Target, a c-type cytochrome from Chitinimonas (possibly one domain of it): MKTVFLGGMALLVLWQSDVQAASVDNGRHVFEGNCAVCHGTPPDNLIRPKVMIAADNPNAIRNAFNIQPQMSFLNGAFTDSELRDIAKYLAKPTTTDSDRLFDWGQATYPELLSGAPLAGTALGYYYRYYPITNVFVGTQNRDVFFYDPSQPGDPLNLGSMDSFLLLAEPAGY
Starting binder, a 64-residue minibinder: MRKYEKYENFENSDMKVKIIVYIDDDQNLDDPEKLIPVDFIILDEDGKELLRMKLKAPGKDIDL

The two are predicted to dock like this:
């Protein structure tokens, strides 16, 4: 369903709120409090190599606690949720606020925003085109727009990017 | 209407698009920081309209 939602991304988010995605912000907090003394802030592969092998891979963190004597005191110290959060933090690339919003949006509405997006920018409008579903998501001046060309009318202004980023940040985007 | 256009690819893709910008004939571009209302259009390489929307952009950015 492409545009049936009056603010449809918000409705899907509410329906899916029972399954919490990994939080980059909590992952950073836990990493800085427990891991950064040895691995740096931000993580530095040059001093403590291979910390980035754990990017999006919480089992690599768990395995390191089991096999690395210098880390074994941390075994059992973190919940599965915390390990996922750390792994997501380690995976986060340097991204713009629009990129964060787009990644969160696709994770939250995967049937509407399907497949690998095609990206572009012009005139301060930053956008992702999803050829499978034939829709656009974009931002200009921190407003968020959704466009389905199969429906009549102008692109929908979904409101402030900041409002969506308040949802994206605890989810790990 | 005054028309500006540019061919380009989506980022990291070989898919080509044509970007078109229209502004009203009576728009004054003397102030490069003034936000100008534009009609913004993306066409695919067959000329099919993928997106049309109204934007505001600084006058200095209008000539793609």
């Amino acid at each position: 369903m492409k545009t049936v939602f009056l603010g449809g991304m918000a409705l899907l988010v509410l329906w899916q709120s029972d399954v919490q995605a990994a939080s980059v912000d909590n992952g950073r907090h836990v990493f800085e409090g427990n891991c950064a003394v040895c691995h740096g802030t931000p993580p530095d592969n040059l001093i403590r190599p291979k910390v980035m092998i754990a990017a999006d891979n919480p089992n690599a963190i768990r395995n390191a606690f089991n096999i690395q004597p210098q880390m074994s005191f941390l075994n059992g110290a973190f919940t599965d949720s915390e390990l996922r959060d750390i792994a997501k933090y380690l995976a986060k690339p340097t991204t713009t606020d629009s990129d964060r919003l787009f990644d969160w949006g696709q994770a939250t509405y995967p049937e509407l925003l399907s497949g690998a997006p095609l990206a572009g920018t012009a005139l301060g409008y930053y956008y992702r085109y999803y050829p499978i579903t034939n829709v656009f998501v974009g931002t200009q001046n921190r407003d968020v727009f959704f466009y389905d060309p199969s429906q009549p009318g102008d692109p929908l202004n979904l409101g402030s990017m900041d409002s969506f980023l308040l949802l994206a940040e605890p989810a790990g985007y | 209407m005054r028309k500006y256009e540019k061919y380009e690819n989506f980022e990291n893709s070989d898919m080509k698009v044509k970007i078109i910008v229209y502004i009203d004939d009576d728009q004054n571009l003397d102030d490069p920081e003034k936000l100008i209302p534009v009609d913004f259009i993306i066409l695919d390489e067959d000329g099919k309209e993928l997106l049309r929307m109204k934007l505001k952009a600084p006058g200095k950015d209008i000539d793609l």

The site is largely oily and aromatic. The target offers strand residues L118, A119, A122, Y125, Y127, Y129, F136 and Y147, with L123 and P155 in loops. The binder meets them with a loop around F10 and E11 and with its strands 2, 3 and 4. Cytochromes of this family carry heme and shuttle electrons.

Nobody has tested these proteins at the bench: every structure and every outcome below comes out of a prediction model. Each step is compared with the running best, which at first is the starting binder.

### Step 1: positions 11 and 57

Q: E11, in a loop, packs against the target's A119 and G120 and shares a backbone-to-backbone hydrogen bond with A119. A57, on strand 4, packs against the target's L123. What follows from E to D at position 11 with A to E at position 57?

A: The pair is predicted to bind much worse, so the running best stays. The model finds no pose it trusts, so new contacts can't be read. One inference is that a charged side chain suits oily L123 poorly, but the pair doesn't show which edit does the harm.

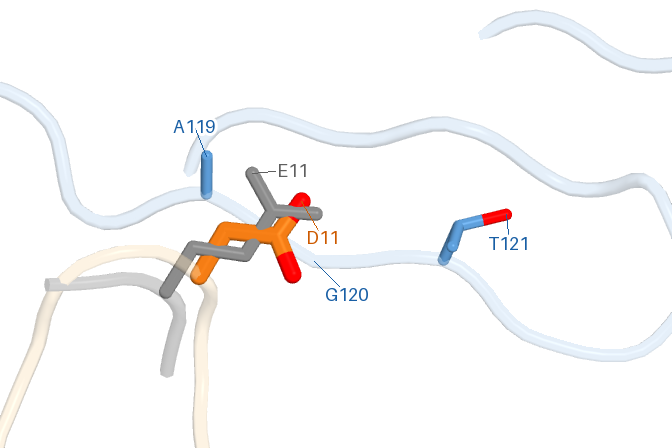
E to D at position 11, with the old side chain gray, the new one orange and the target's A119, G120 and T121 blue. Only one of the repeated predictions is pictured each time, with dashes for its possible hydrogen bonds; the description keeps to bonds found in a majority of the models.

### Step 2: positions 19 and 61

Q: I19, on strand 2, lightly touches the target's A122 and Y127. D61, in a loop, grazes the target's L123. Do I to F at position 19 and D to I at position 61 help?

A: Together they strongly underperform in silico, and neither is kept. No reliable pose emerges, so the contacts offer no explanation and the blame can't be divided.

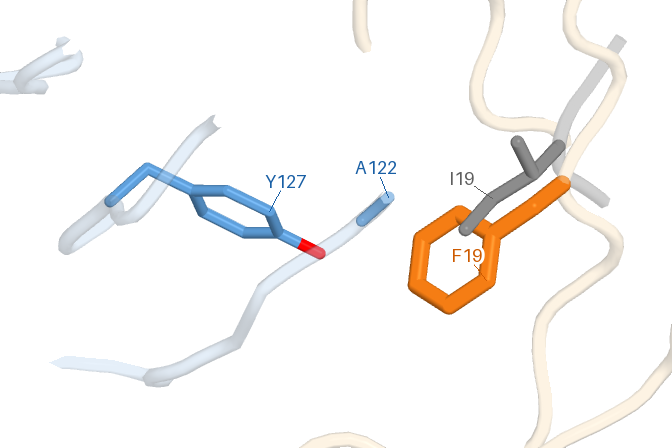
I to F at position 19, near the target's A122 and Y127.

### Step 3: positions 11 and 42

Q: E11 still holds the target's A119 and G120, while I42, on strand 3, packs against the target's Y127 and F136. What do E to F at position 11 and I to H at position 42 do?

A: The calculation strongly disfavors the pair, and the running best is unchanged. The binding pose is too uncertain to interpret. Polar histidine may suit the oily spot at 42 less well than isoleucine, though E to F could equally be at fault.

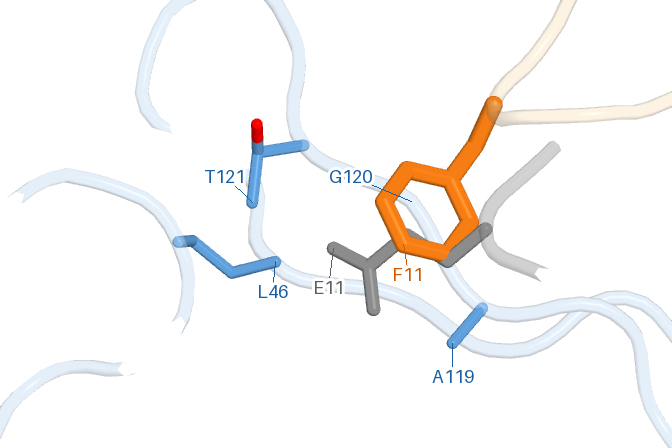
E to F at position 11, with the target's L46, A119, G120 and T121.

### Step 4: positions 51 and 56

Q: On strand 4, L51 packs against the target's Y125, F136 and Y147, and the backbone of K56 hydrogen-bonds to the target's Q140. How do L to Y at position 51 and K to S at position 56 fare?

A: Much worse binding is predicted, and both edits are dropped. The model can't place this variant dependably. Tyrosine's extra bulk and polarity may fit badly at 51, but the serine hasn't been tested apart from it.

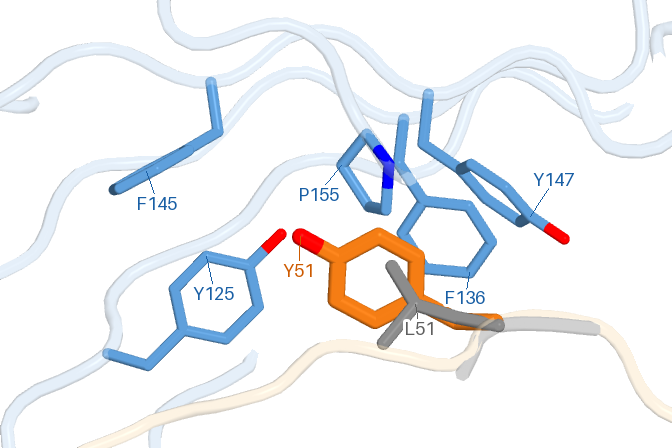
L to Y at position 51, among the target's Y125, F136, F145, Y147 and P155.

### Step 5: position 51

Q: Now L51 is edited alone, L to F. Does an aromatic ring suit the target's Y125, F136 and Y147?

A: This variant is predicted to bind worse, so leucine stays. F51 keeps all three contacts and adds the target's P155, but elsewhere F40 loses the target's L123. The larger ring may push neighbors out of place, which is an inference.

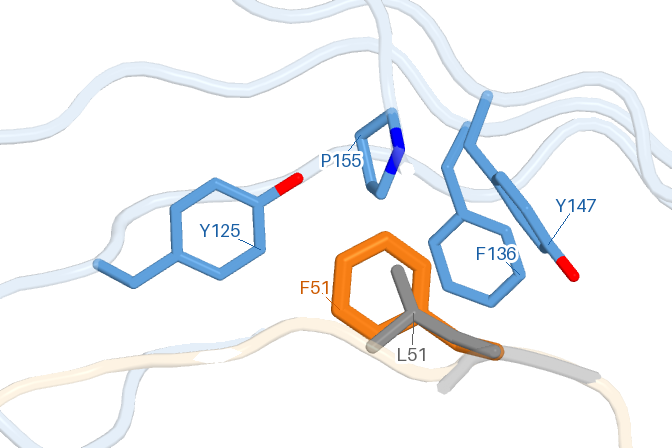
L to F at position 51, beside the target's Y125, F136, Y147 and P155.

### Step 6: position 52

Q: R52, on strand 4, only brushes the target's Y147 and P155. What changes with R to L?

A: Practically nothing: the calculation rates the two about equal, and the running best keeps its arginine. L52 brushes the same two residues, while M15 gains packing on the target's L118. Position 52 probably sits too far out for its charge to matter much.

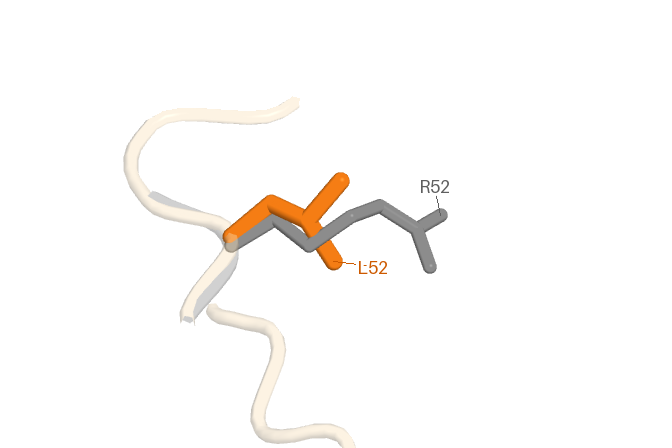
R to L at position 52, with no target residue close enough to be drawn.

### Step 7: position 57

Q: A57 rests against the target's L123. Would a larger oily side chain, A to I, fill the contact better?

A: It is predicted to bind much worse, and alanine remains. No dependable pose comes back. Since isoleucine is oily too, the likelier problem is its size.

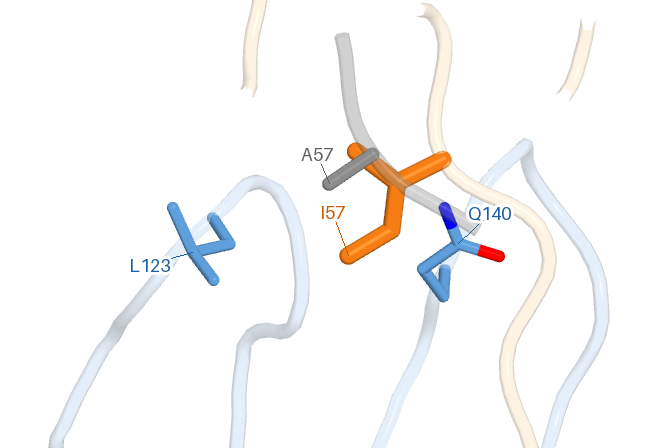
A to I at position 57, near the target's L123 and Q140.

### Step 8: position 55

Q: L55, on strand 4, packs against the target's Y125 and Q140. What happens when L to G removes that side chain?

A: The variant underperforms in silico by a large margin and is set aside. The model loses confidence in the pose. Glycine has no side chain to cover Y125, which plausibly explains the drop.

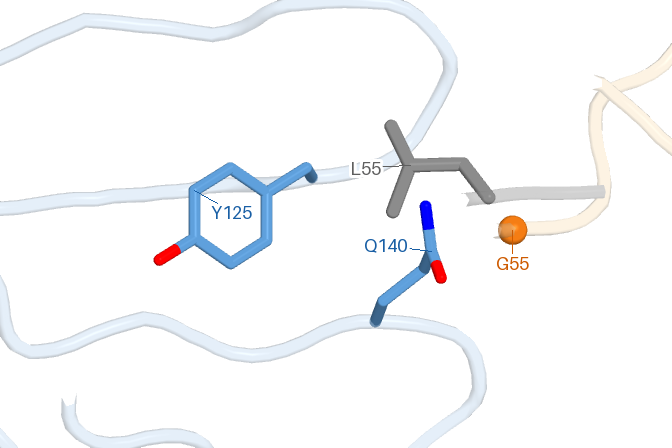
L to G at position 55, near the target's Y125 and Q140.

### Step 9: positions 17 and 58

Q: V17, on strand 2, and P58, on strand 4, make no lasting contact with the target. Can V to I at position 17 and P to K at position 58 matter?

A: The pair outperforms the running best in silico, and both edits are carried forward. I17 now lightly touches the target's Y127, while K58 still makes no lasting contact. That is too little to explain the gain, and the two edits can't be ranked against each other.

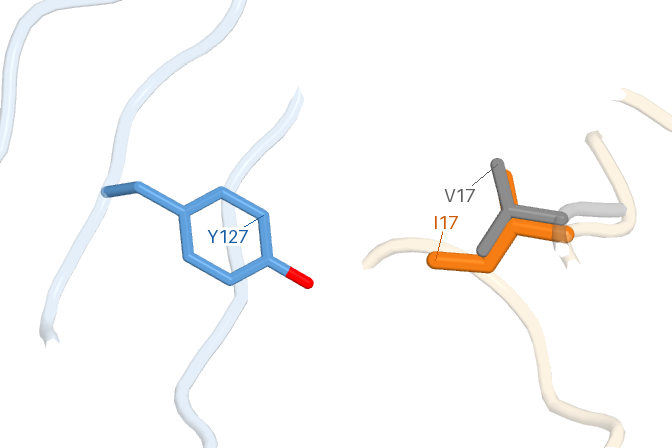
V to I at position 17, near the target's Y127.

### Step 10: positions 10 and 57

Q: F10, in a loop, packs against the target's L118, Y127 and Y129, and A57 against its L123. How do F to M at position 10 and A to L at position 57 compare?

A: They are predicted to bind much worse, and the running best holds. With no credible pose, the new contacts are unknown. Extra bulk at 57 is one suspect, and the loss of the ring at 10 is another.

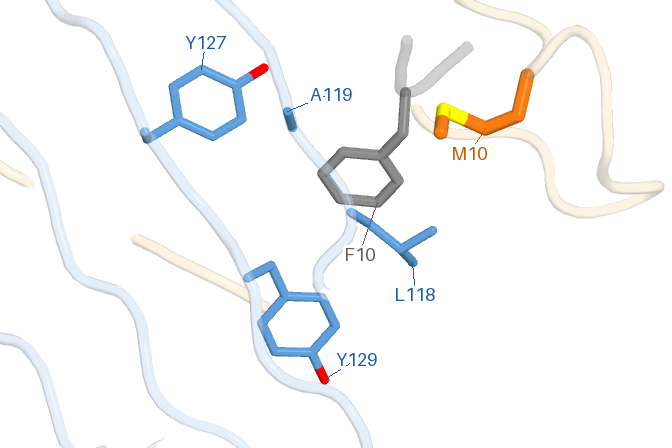
F to M at position 10, with the target's L118, A119, Y127 and Y129.

### Step 11: position 19

Q: I19 lightly touches the target's A122 and Y127. What does a polar ring, I to H, do there?

A: It is favored by the calculation and joins the running best. H19 packs firmly on both residues and hydrogen-bonds to Y127. Nearby, E11 gains a hydrogen bond to the target's T121, and N12 packs on its L118 and A119. There are losses too: F10 leaves Y129, F40 leaves Y125 and I42 leaves F136. Histidine can both stack and hydrogen-bond, which likely suits a tyrosine.

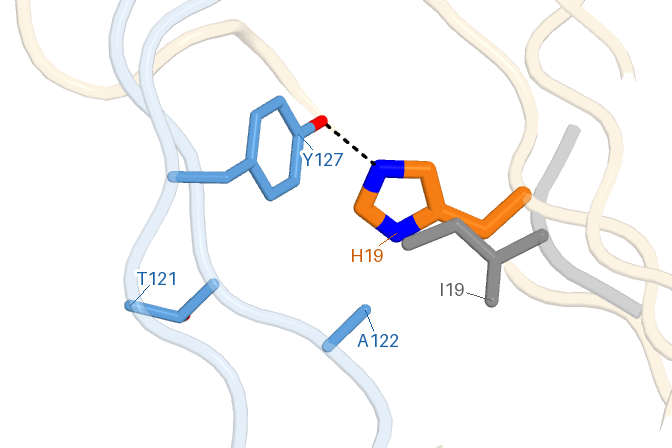
I to H at position 19, beside the target's T121, A122 and Y127.

### Step 12: position 55

Q: In the running best, L55 packs against the target's Y125 and P155. Does its isomer serve as well, L to I?

A: No, worse binding is predicted, and leucine stays. I55 keeps both contacts and adds the target's L123, but K54 loses the target's D154. Giving up that pairing of opposite charges may be part of the cost.

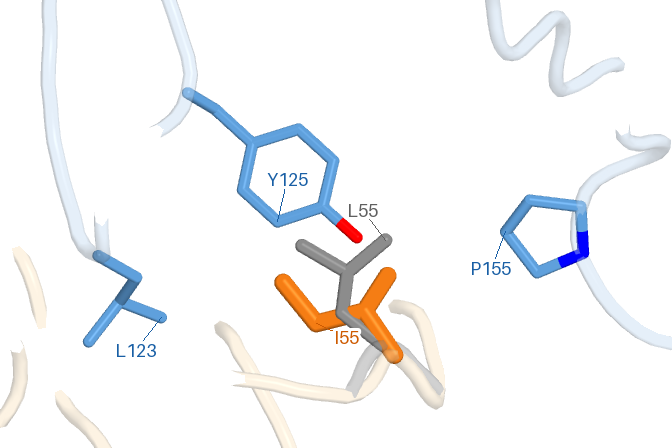
L to I at position 55, with the target's L123, Y125 and P155.

### Step 13: position 57

Q: What does A to L at position 57 do by itself, against the target's L123?

A: It is strongly disfavored by the calculation, and alanine is kept. L57 still packs on L123, and F40, I42 and L50 gain aromatic contacts. However, N12 loses the target's L118 and A119, and H19 loses its packing on Y127. The bulkier side chain probably shifts the binder.

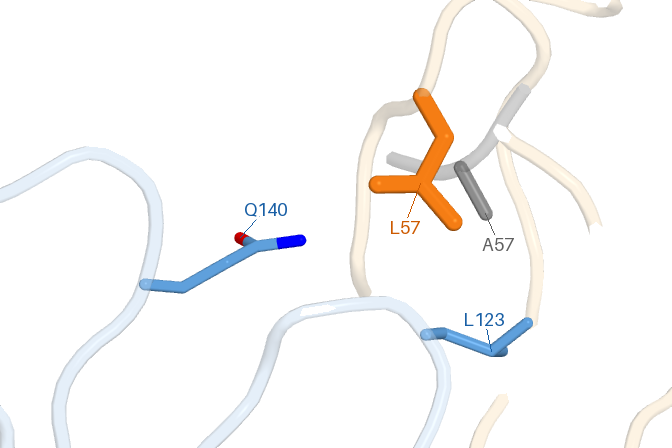
A to L at position 57, near the target's L123 and Q140.

### Step 14: positions 54 and 56

Q: K54, on strand 4, packs against the target's D154. The backbone of K56 hydrogen-bonds to the target's Y125 and Q140. What do K to P at position 54 and K to E at position 56 bring?

A: Much worse predicted binding, so neither is adopted. P54 touches D154 and P155, but E56 keeps only the bond to Y125. Farther off, F10 loses Y127, and E11 loses both its packing and its backbone bond on A119. Replacing two positive charges near D154 may hurt, though the edits remain unseparated.

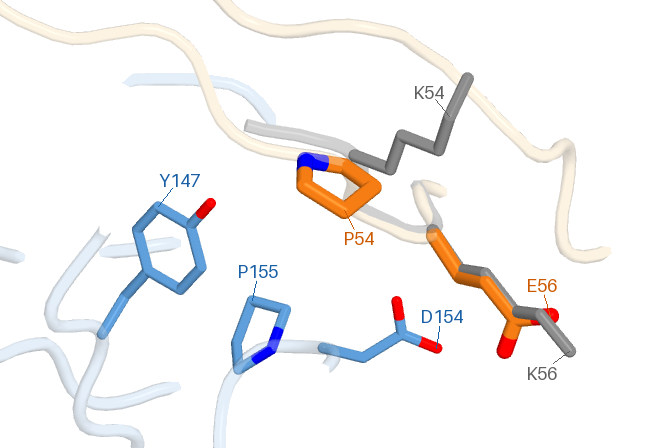
K to P at position 54 and K to E at position 56, near the target's Y147, D154 and P155.

### Step 15: positions 15 and 54

Q: M15, in a loop, packs against the target's L118, and K54 against its D154. How do M to L at position 15 and K to M at position 54 do?

A: The pair underperforms in silico, and the running best stands. L15 moves to the target's Y129, and M54 only skims P155. S13, H19 and V38 pick up oily contacts, but F10 and E11 let go of A119. Methionine has no charge to offer D154, a possible but unproven cause.

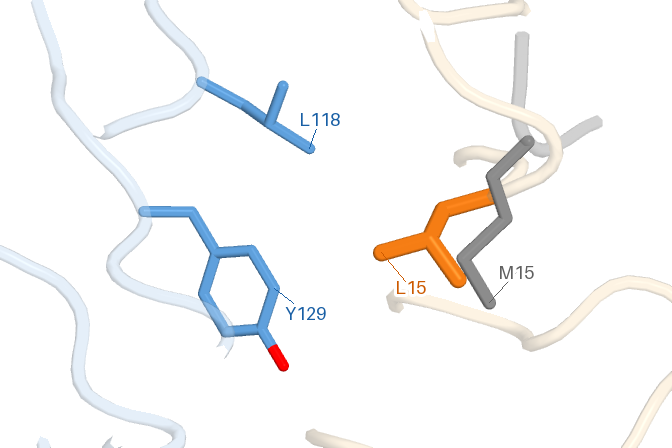
M to L at position 15, near the target's L118 and Y129.

### Step 16: positions 40 and 61

Q: F40, on strand 3, packs against the target's A122, L123 and Y127, and D61 against its L123. What follows from F to M at position 40 and D to E at position 61?

A: The pair is predicted to bind much worse and isn't kept. The whole pose shifts: M40 packs only on Y125, and E61 holds nothing steadily. Contacts to T121, P149 and D154 also go. Losing the broad aromatic ring at 40 may matter, but E61 is a confounder.

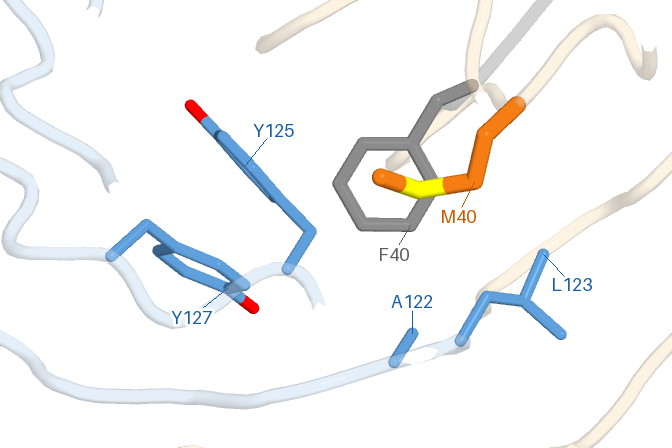
F to M at position 40, with the target's A122, L123, Y125 and Y127.

### Step 17: positions 55 and 56

Q: L55 packs against the target's Y125 and P155, next to K56 and its two backbone bonds. Can L to F at position 55 and K to I at position 56 improve on this?

A: The calculation disfavors them strongly, and both are dropped. F55 gains L123 and Q140 but loses P155, and I56 keeps only the backbone bond to Q140. F10 loses Y127, and E11 again loses A119. A bulky ring at 55 may disturb the strand, though I56 could contribute.

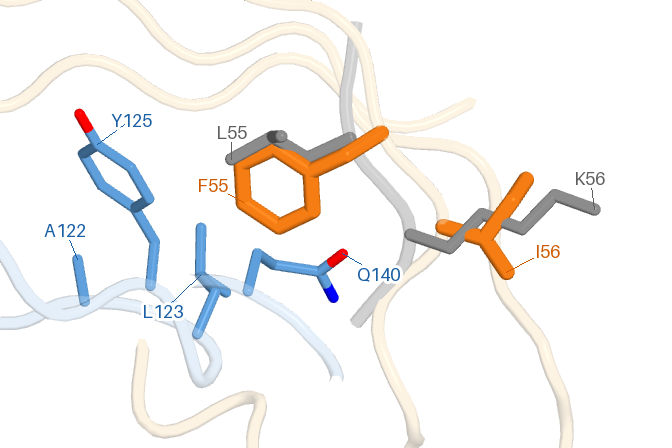
L to F at position 55 and K to I at position 56, near the target's A122, L123, Y125 and Q140.

### Step 18: position 19

Q: H19 packs on the target's A122 and Y127 and hydrogen-bonds to Y127. Does a longer, charged side chain, H to R, hold on as well?

A: It is predicted to bind worse, so histidine stays. R19 merely grazes A122, and the link to Y127 is gone. F10, F40 and L50 gain aromatic contacts, while N12 and L51 lose some of theirs. Arginine lacks histidine's compact ring, a likely reason.

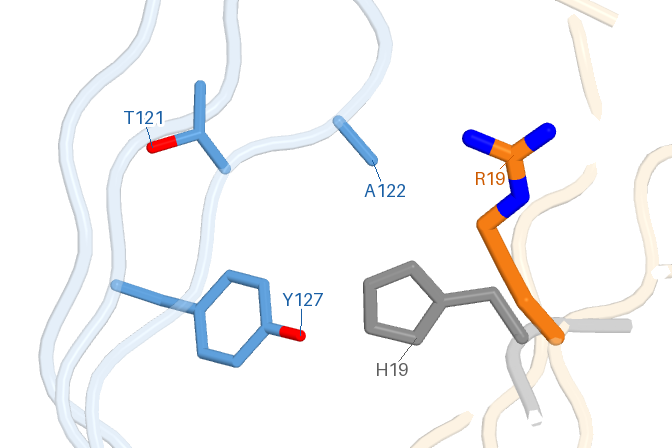
H to R at position 19, with the target's T121, A122 and Y127.

### The overall best

The best design is the one from step 11, carrying V17I, P58K and I19H. It is predicted to bind far better than the starting binder, and the model is confident of its interface.

Best design: MRKYEKYENFENSDMKIKHIVYIDDDQNLDDPEKLIPVDFIILDEDGKELLRMKLKAKGKDIDL

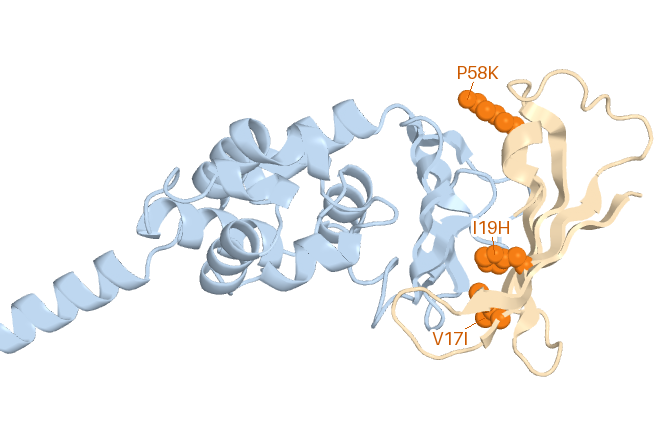
The whole complex, target pale blue and binder pale orange, with the side chains that differ from the start as orange spheres.

### What this target wants from a binder

The predictions favor an oily, closely fitted face with a few polar contacts. Position 19 is the clearest lesson: histidine beats both isoleucine and arginine in single edits, pairing a ring with a hydrogen bond to Y127.

On strand 4, leucine is favored at 51 over phenylalanine, and at 55 over glycine and isoleucine. Position 57 wants to stay small: isoleucine and leucine each fail alone in the calculation, and glutamate fails in a pair.

Other advice is less certain, because the edits came in pairs. Keeping F10 and F40 as aromatic anchors, E11 beside A119, I42 against Y127 and K54 near D154 is prudent. K56 bonds through its backbone, so its side chain's role is unclear. Position 52 tolerates change, and the gain from I17 and K58 can be credited only to the two together.

Above all, the predictions advise against adding bulk at 57 or trimming 55, and against assuming that more contacts mean a better binder: several disfavored variants gain some in one place while losing others elsewhere.